The target was a bacterial acylphosphatase: MVRIRTYLSGIVQGVGMRYYVSRLANRFDITGYVKNLPDGRVEIIAEGPENQIRTFLERIKKTPVGSIDNIETEWEPYKNEFTQFEVRF

The starting design was a 91-residue minibinder: MVKEVRYEFIDSANNKVILEGKASQKEDLAFFDLSAKEYKNGKVVGIIEAELVYDLKKKELIYEPASGSFPGMSREEVIKLALERLLKALQ

The site on the target consisted largely of loops, including Q13 to G16, P64, V65 and F89, along with helix residues R18, Y19 and S22 and strand residues N36 and V87. The binder faced it with side chains from its second through fifth strands. All structures and binding outcomes here were computed, with no laboratory measurement of affinity behind them. Mutations always refer to the binder, and each mutant was made from, and compared with, the best design so far.

The first mutant, D33H with A50Y, was predicted to impair binding severely. On the binder's third strand, D33 had formed a salt bridge with the target's R18 and hydrogen bonds to its N36 and G14 backbone, while A50 had only grazed the target. No reliable complex emerged. Histidine lacks aspartate's negative charge and tyrosine needs far more room than alanine, so either could have been responsible.

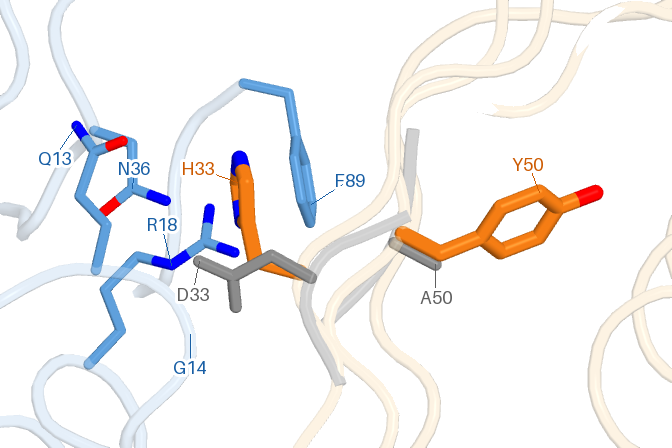
D33H and A50Y laid onto the earlier pose near target G14, R18, N36 and F89, with old side chains gray, new ones orange and target residues blue. Throughout, dashed lines are the polar contacts of just the one model drawn; a bond that most other predictions lack is treated as absent in the text.

V2I with E51R was predicted to weaken binding greatly. The binder's loop residue V2 had been peripheral, but E51, on the fourth strand, had lain against the target's R18 and Y19 and paired with the charge of R18. The mutant could not be placed with confidence. Setting one arginine opposite another was the likelier cause, though it was not tested alone.

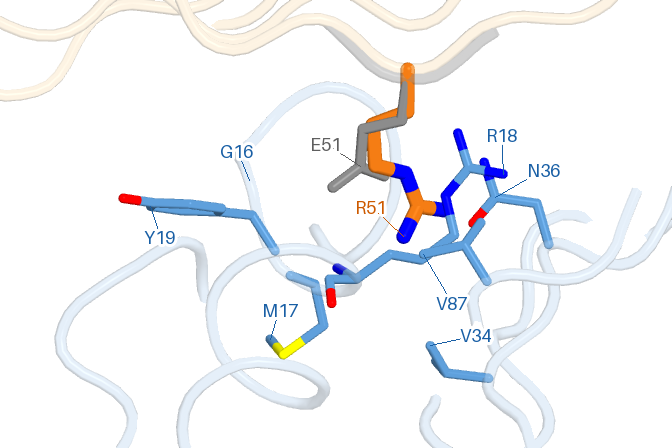
E51R laid onto the earlier pose, near target R18 and Y19.

A large predicted loss of binding followed Y63R with S67A, both on the fifth strand. The binder's Y63 had rested on target Y19 and V87 and hydrogen-bonded to S22; arginine kept only Y19. Alanine at 67 still met target F89, while binder F31 lost touch with target V65. A flexible, charged chain may have been a poor substitute for the aromatic ring.

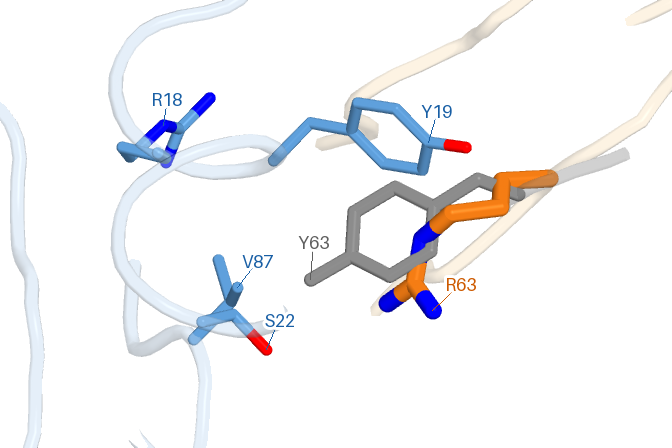
Y63R with target R18, Y19, S22 and V87.

F31N with P65Y was predicted to impair binding sharply. The binder's F31, on the third strand, had covered target V15, G16 and V65, and its P65, on the fifth, had sat against V87 and F89. No dependable binding arrangement was found. Asparagine offers little to a nonpolar patch, and tyrosine may have been too bulky for proline's place.

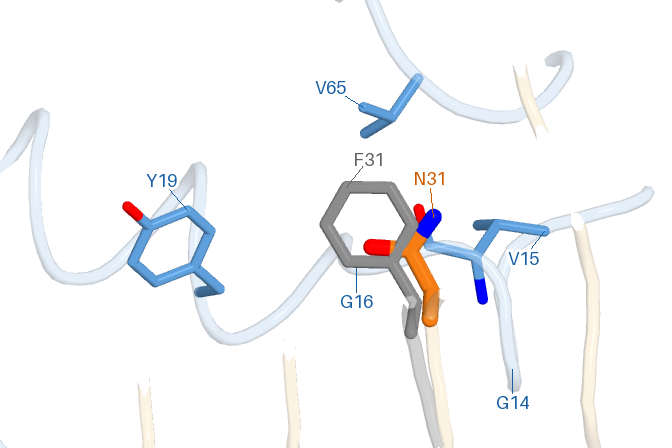
F31N with target V15, G16 and V65.

E8P with P65K was predicted to improve binding, and this mutant became the best design so far. Position 8, on the first strand, had no lasting contact with the target before or after. Lysine at 65 lay against target V87 and F89 as proline had, while binder Y63 lost its contacts with S22 and V87. These contacts did not explain the gain. Lysine can pack through its hydrocarbon stem and generally suits a strand better than proline, but neither mutation could be credited alone.

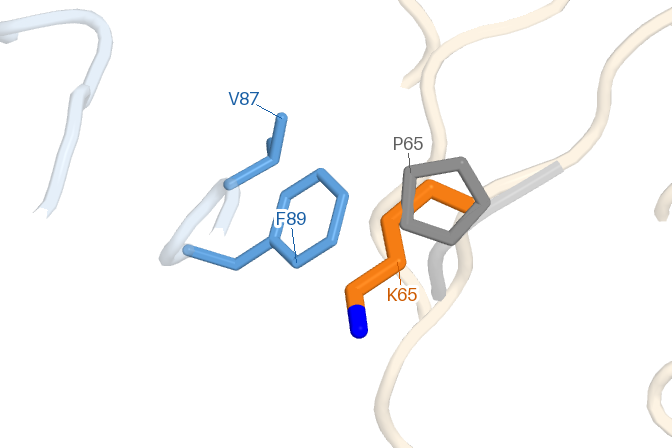
P65K with target V87 and F89.

For S24V with Y63L, the prediction was a steep fall in binding. The binder's S24, on the second strand, had hydrogen-bonded to the backbone of target G14, and Y63 had leaned on Y19. The mutant had no trustworthy fit. Valine has no hydroxyl and leucine no ring, so either contact could have suffered.

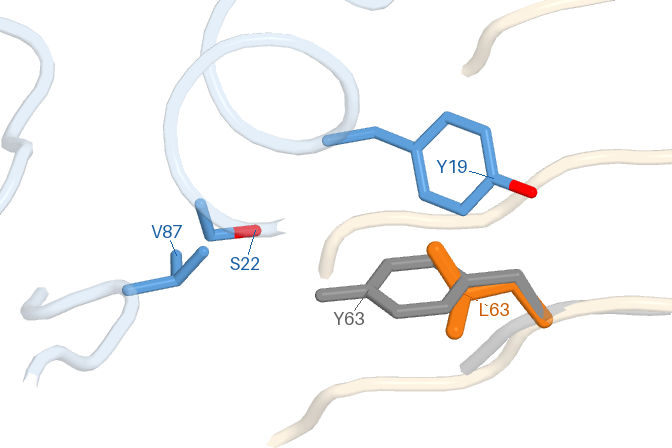
Y63L laid onto the earlier pose, near target Y19, S22 and V87.

K65D with A66K was predicted to impair binding heavily. Aspartate kept the contact with target F89 but lost V87, and position 66 only brushed F89 as either residue. A short, charged side chain plausibly covered this nonpolar surface less well than lysine's stem.

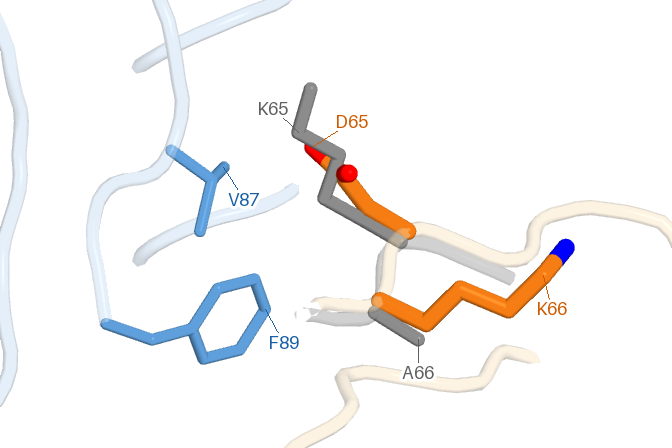
K65D and A66K with target V87 and F89.

F31M with D33G was also predicted to impair binding, though less drastically. Methionine still covered target V15 and G16, but glycine gave up aspartate's bonds to G14, R18 and N36. Binder K22 also let go of target Q13, and binder E51 stopped packing against Y19, while S24 gained a contact with V15. The lost polar network seemed the likelier cause.

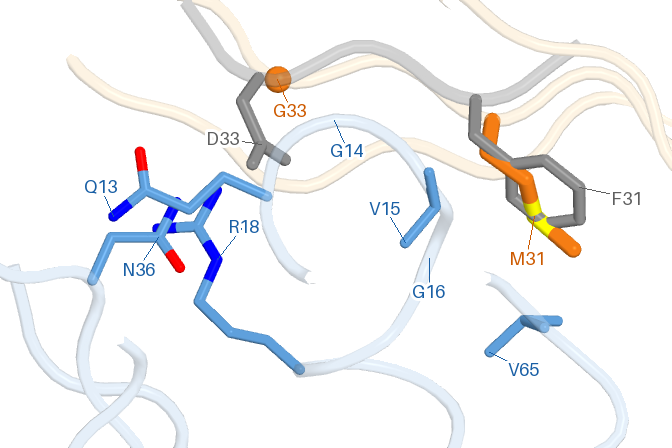
F31M and D33G with target G14, V15, G16, R18 and N36.

Predicted binding dropped markedly with V2S and K65I. Serine lost valine's faint contacts with target I11, Q13 and V15, and binder K22 no longer packed against Q13. Isoleucine still met target V87 and F89. Such modest changes did not readily account for so large an effect.

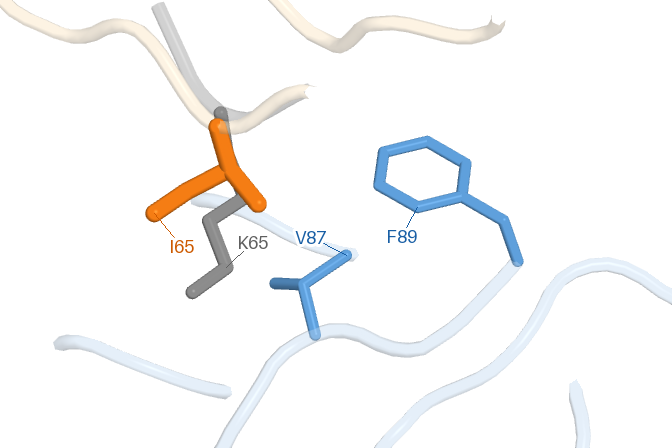
K65I with target V87 and F89.

S24W with S67L was predicted to damage binding badly. Both binder serines had sat close to the target, S24 at the G14 backbone and S67 at the F89 ring. With much larger side chains in their places, no credible complex formed, which suggested crowding at one or both positions.

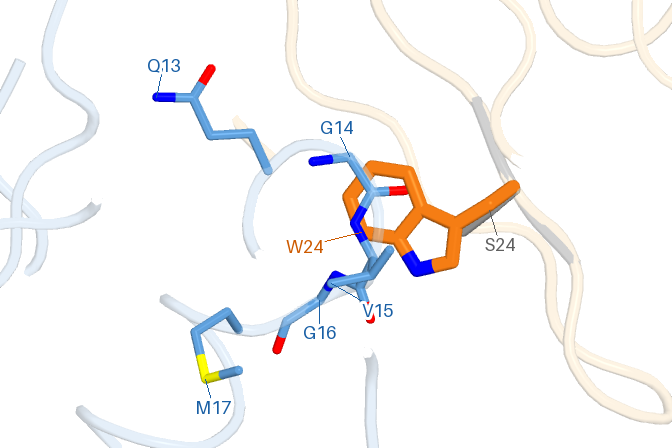
S24W laid onto the earlier pose, near target Q13, G14 and V15.

K22H with K65L was predicted to impair binding greatly. On the binder's second strand, K22 had packed against target Q13 and hydrogen-bonded to it; histidine merely skimmed G14. Leucine kept target V87 and F89. Binder S24 and E51 gained contacts with target V15 and F89, respectively, and D33 stopped packing on G14. Histidine may have lacked the reach to engage Q13.

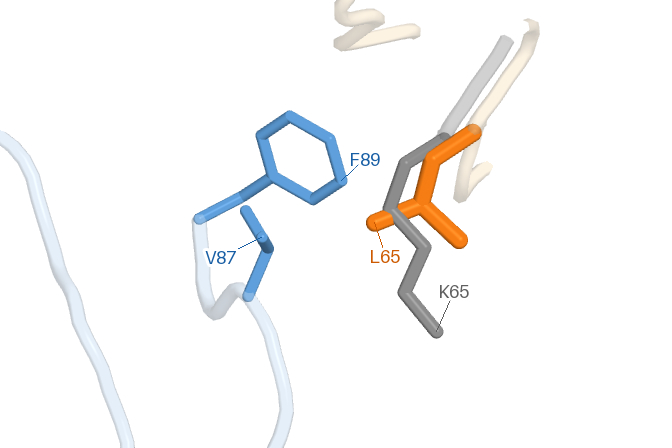
K65L with target V87 and F89.

S24A with E49D was predicted to impair binding. Alanine removed the binder's hydroxyl, although its backbone hydrogen-bonded to that of target G14 and it touched V15. Aspartate at 49, on the fourth strand, met target F89 as glutamate had. The missing hydroxyl or the shorter reach may have mattered, but the contacts did not settle it.

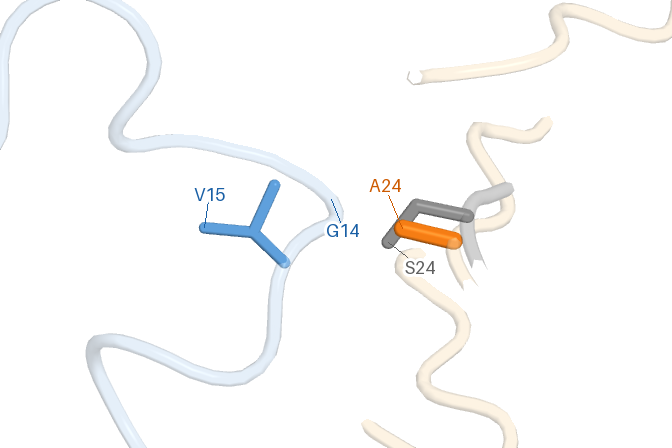
S24A with target G14 and V15.

A major predicted loss of binding came with K22E and S24T. These binder positions had held the target's Q13 and G14, and the mutant found no convincing placement. Glutamate reversed lysine's charge and could not donate its hydrogen bond. Threonine kept a hydroxyl but added a branch, perhaps too much so close to the target's backbone.

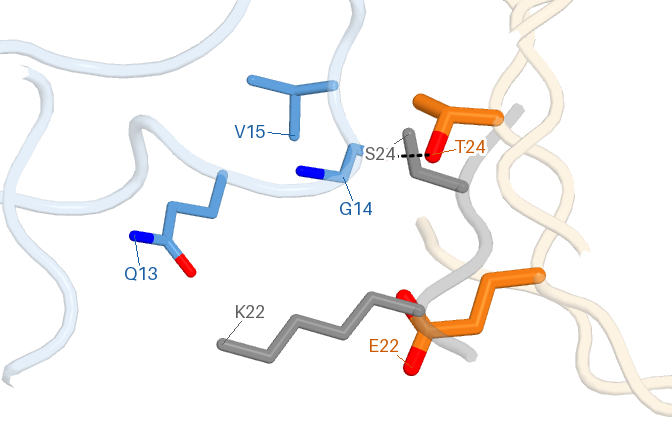
S24T and K22E with target Q13, G14 and V15.

F31W with E49R was predicted to impair binding severely. The binder's F31 had lain on target V15 and G16, and its E49 on F89. No reliable complex was obtained. The larger ring may not have fitted against the loop, and arginine brought positive charge to a strand facing the target's R18.

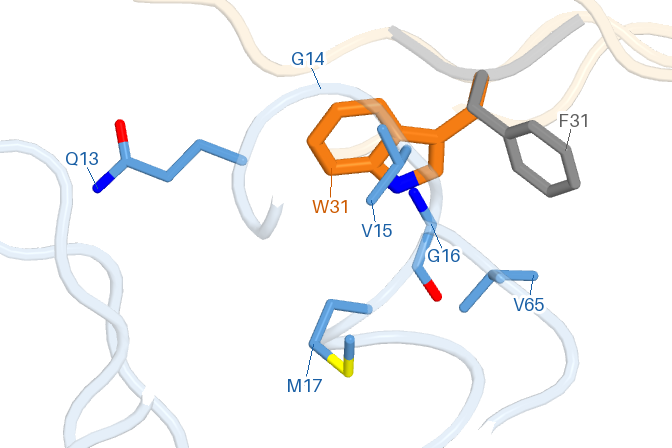
F31W laid onto the earlier pose, near target V15, G16 and V65.

With F31I and K65I, binding was predicted to be far weaker. The binder's contacts with target V15 and G16, and with V87 and F89, gave way to an uncertain placement. Isoleucine had reached V87 and F89 in an earlier mutant, so the additional trouble may have come from replacing the flat ring at 31 with a branched chain.

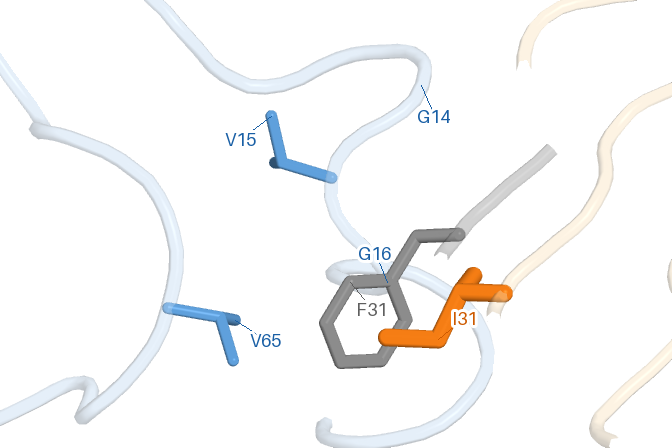
F31I with target G14, V15, G16 and V65.

K26L with A50D was predicted to weaken binding sharply. The binder's K26, on the second strand, had hydrogen-bonded to the backbone of target P64, which leucine's side chain cannot do. Aspartate put a charge where A50 had lightly touched target R18 and F89. The mutant had no dependable fit, and the two effects could not be separated.

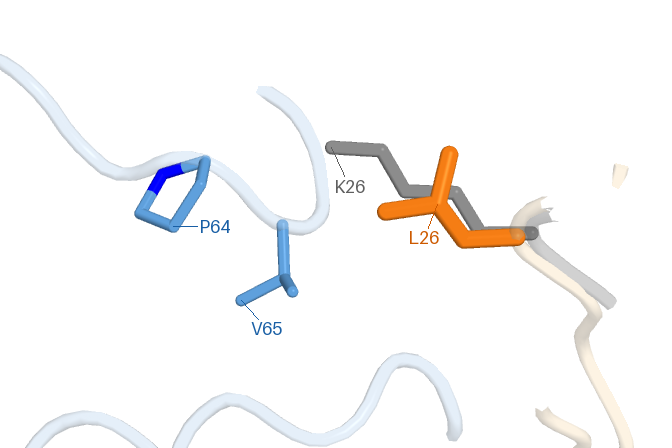
K26L laid onto the earlier pose, near target P64 and V65.

S67A with R85L was predicted to improve binding, and both mutations joined E8P and P65K in the best design so far. Alanine met target F89 as serine had, and position 85, in the binder's helix, made no sustained target contact either way. A methyl group may have suited the ring better, or leucine may have steadied the fold; the contacts did not say. The result also suggested that Y63R had caused the loss in the earlier mutant containing S67A.

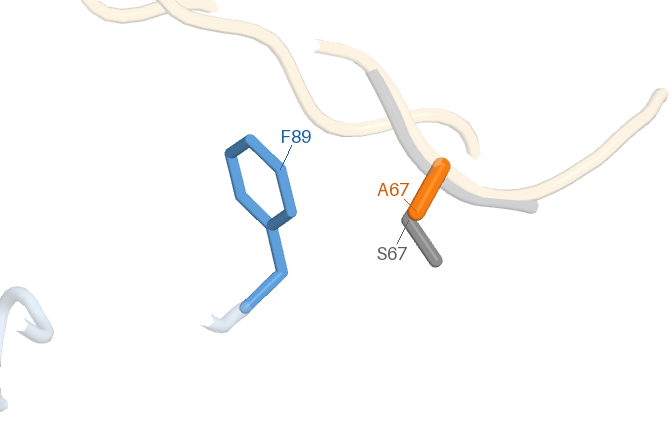
S67A with target F89.

E49A with I62M was predicted to impair binding. Alanine still touched target F89, position 62 on the fifth strand stayed at the fringe of target Y19, and binder K26 stopped packing against P64. As with aspartate, a shorter side chain at 49 may have covered F89 less well.

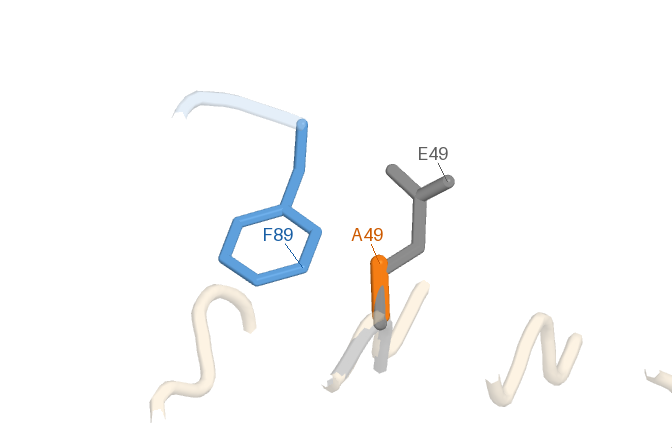
E49A with target F89.

Y63E with K65E was predicted to impair binding greatly. The glutamates retained the contacts with target Y19, V87 and F89, so no lost partner explained the result. Negative charges beside these largely nonpolar side chains may have been costly to shield from water.

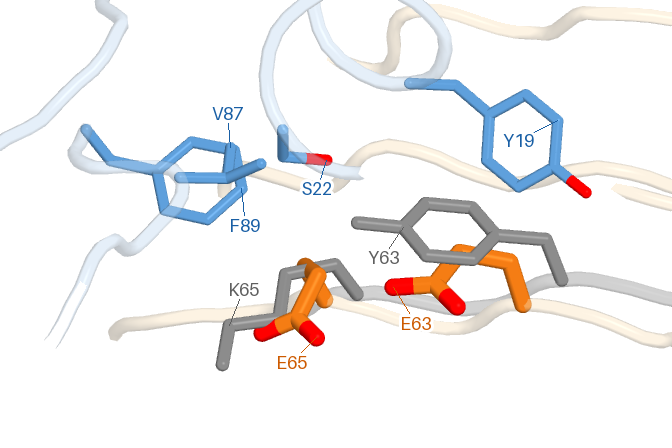
K65E and Y63E with target Y19, S22, V87 and F89.

The best design overall carried E8P, P65K, S67A and R85L. It was predicted to bind better than the starting design, with a confidently modelled interface: MVKEVRYPFIDSANNKVILEGKASQKEDLAFFDLSAKEYKNGKVVGIIEAELVYDLKKKELIYEKAAGSFPGMSREEVIKLALELLLKALQ

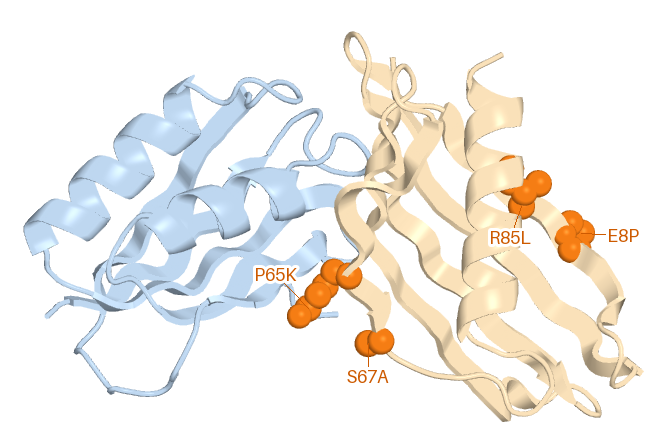
The final complex, with the target pale blue, the binder pale orange and side chains that differ from the start as orange spheres.

Because mutations came in pairs, the preferences at single positions remained inferences. Along the target's loops, the predictions favored binder side chains able to donate hydrogen bonds: K22 to Q13, a small S24 to the G14 backbone and K26 to the P64 backbone. They favored phenylalanine at 31 over target V15 and G16, and the acidic D33 and E51 around target R18, with D33 also bonding to G14 and N36.

Against target Y19, the predictions favored the binder's aromatic Y63, with V53 alongside. At target V87 and F89 they favored lysine at 65, with the long E49 and a small residue at 67 also meeting F89. They argued against positive charge facing R18, extra bulk at 24, 50 or 67, and acids at 63 or 65, and a purely nonpolar side chain at 65 showed no advantage.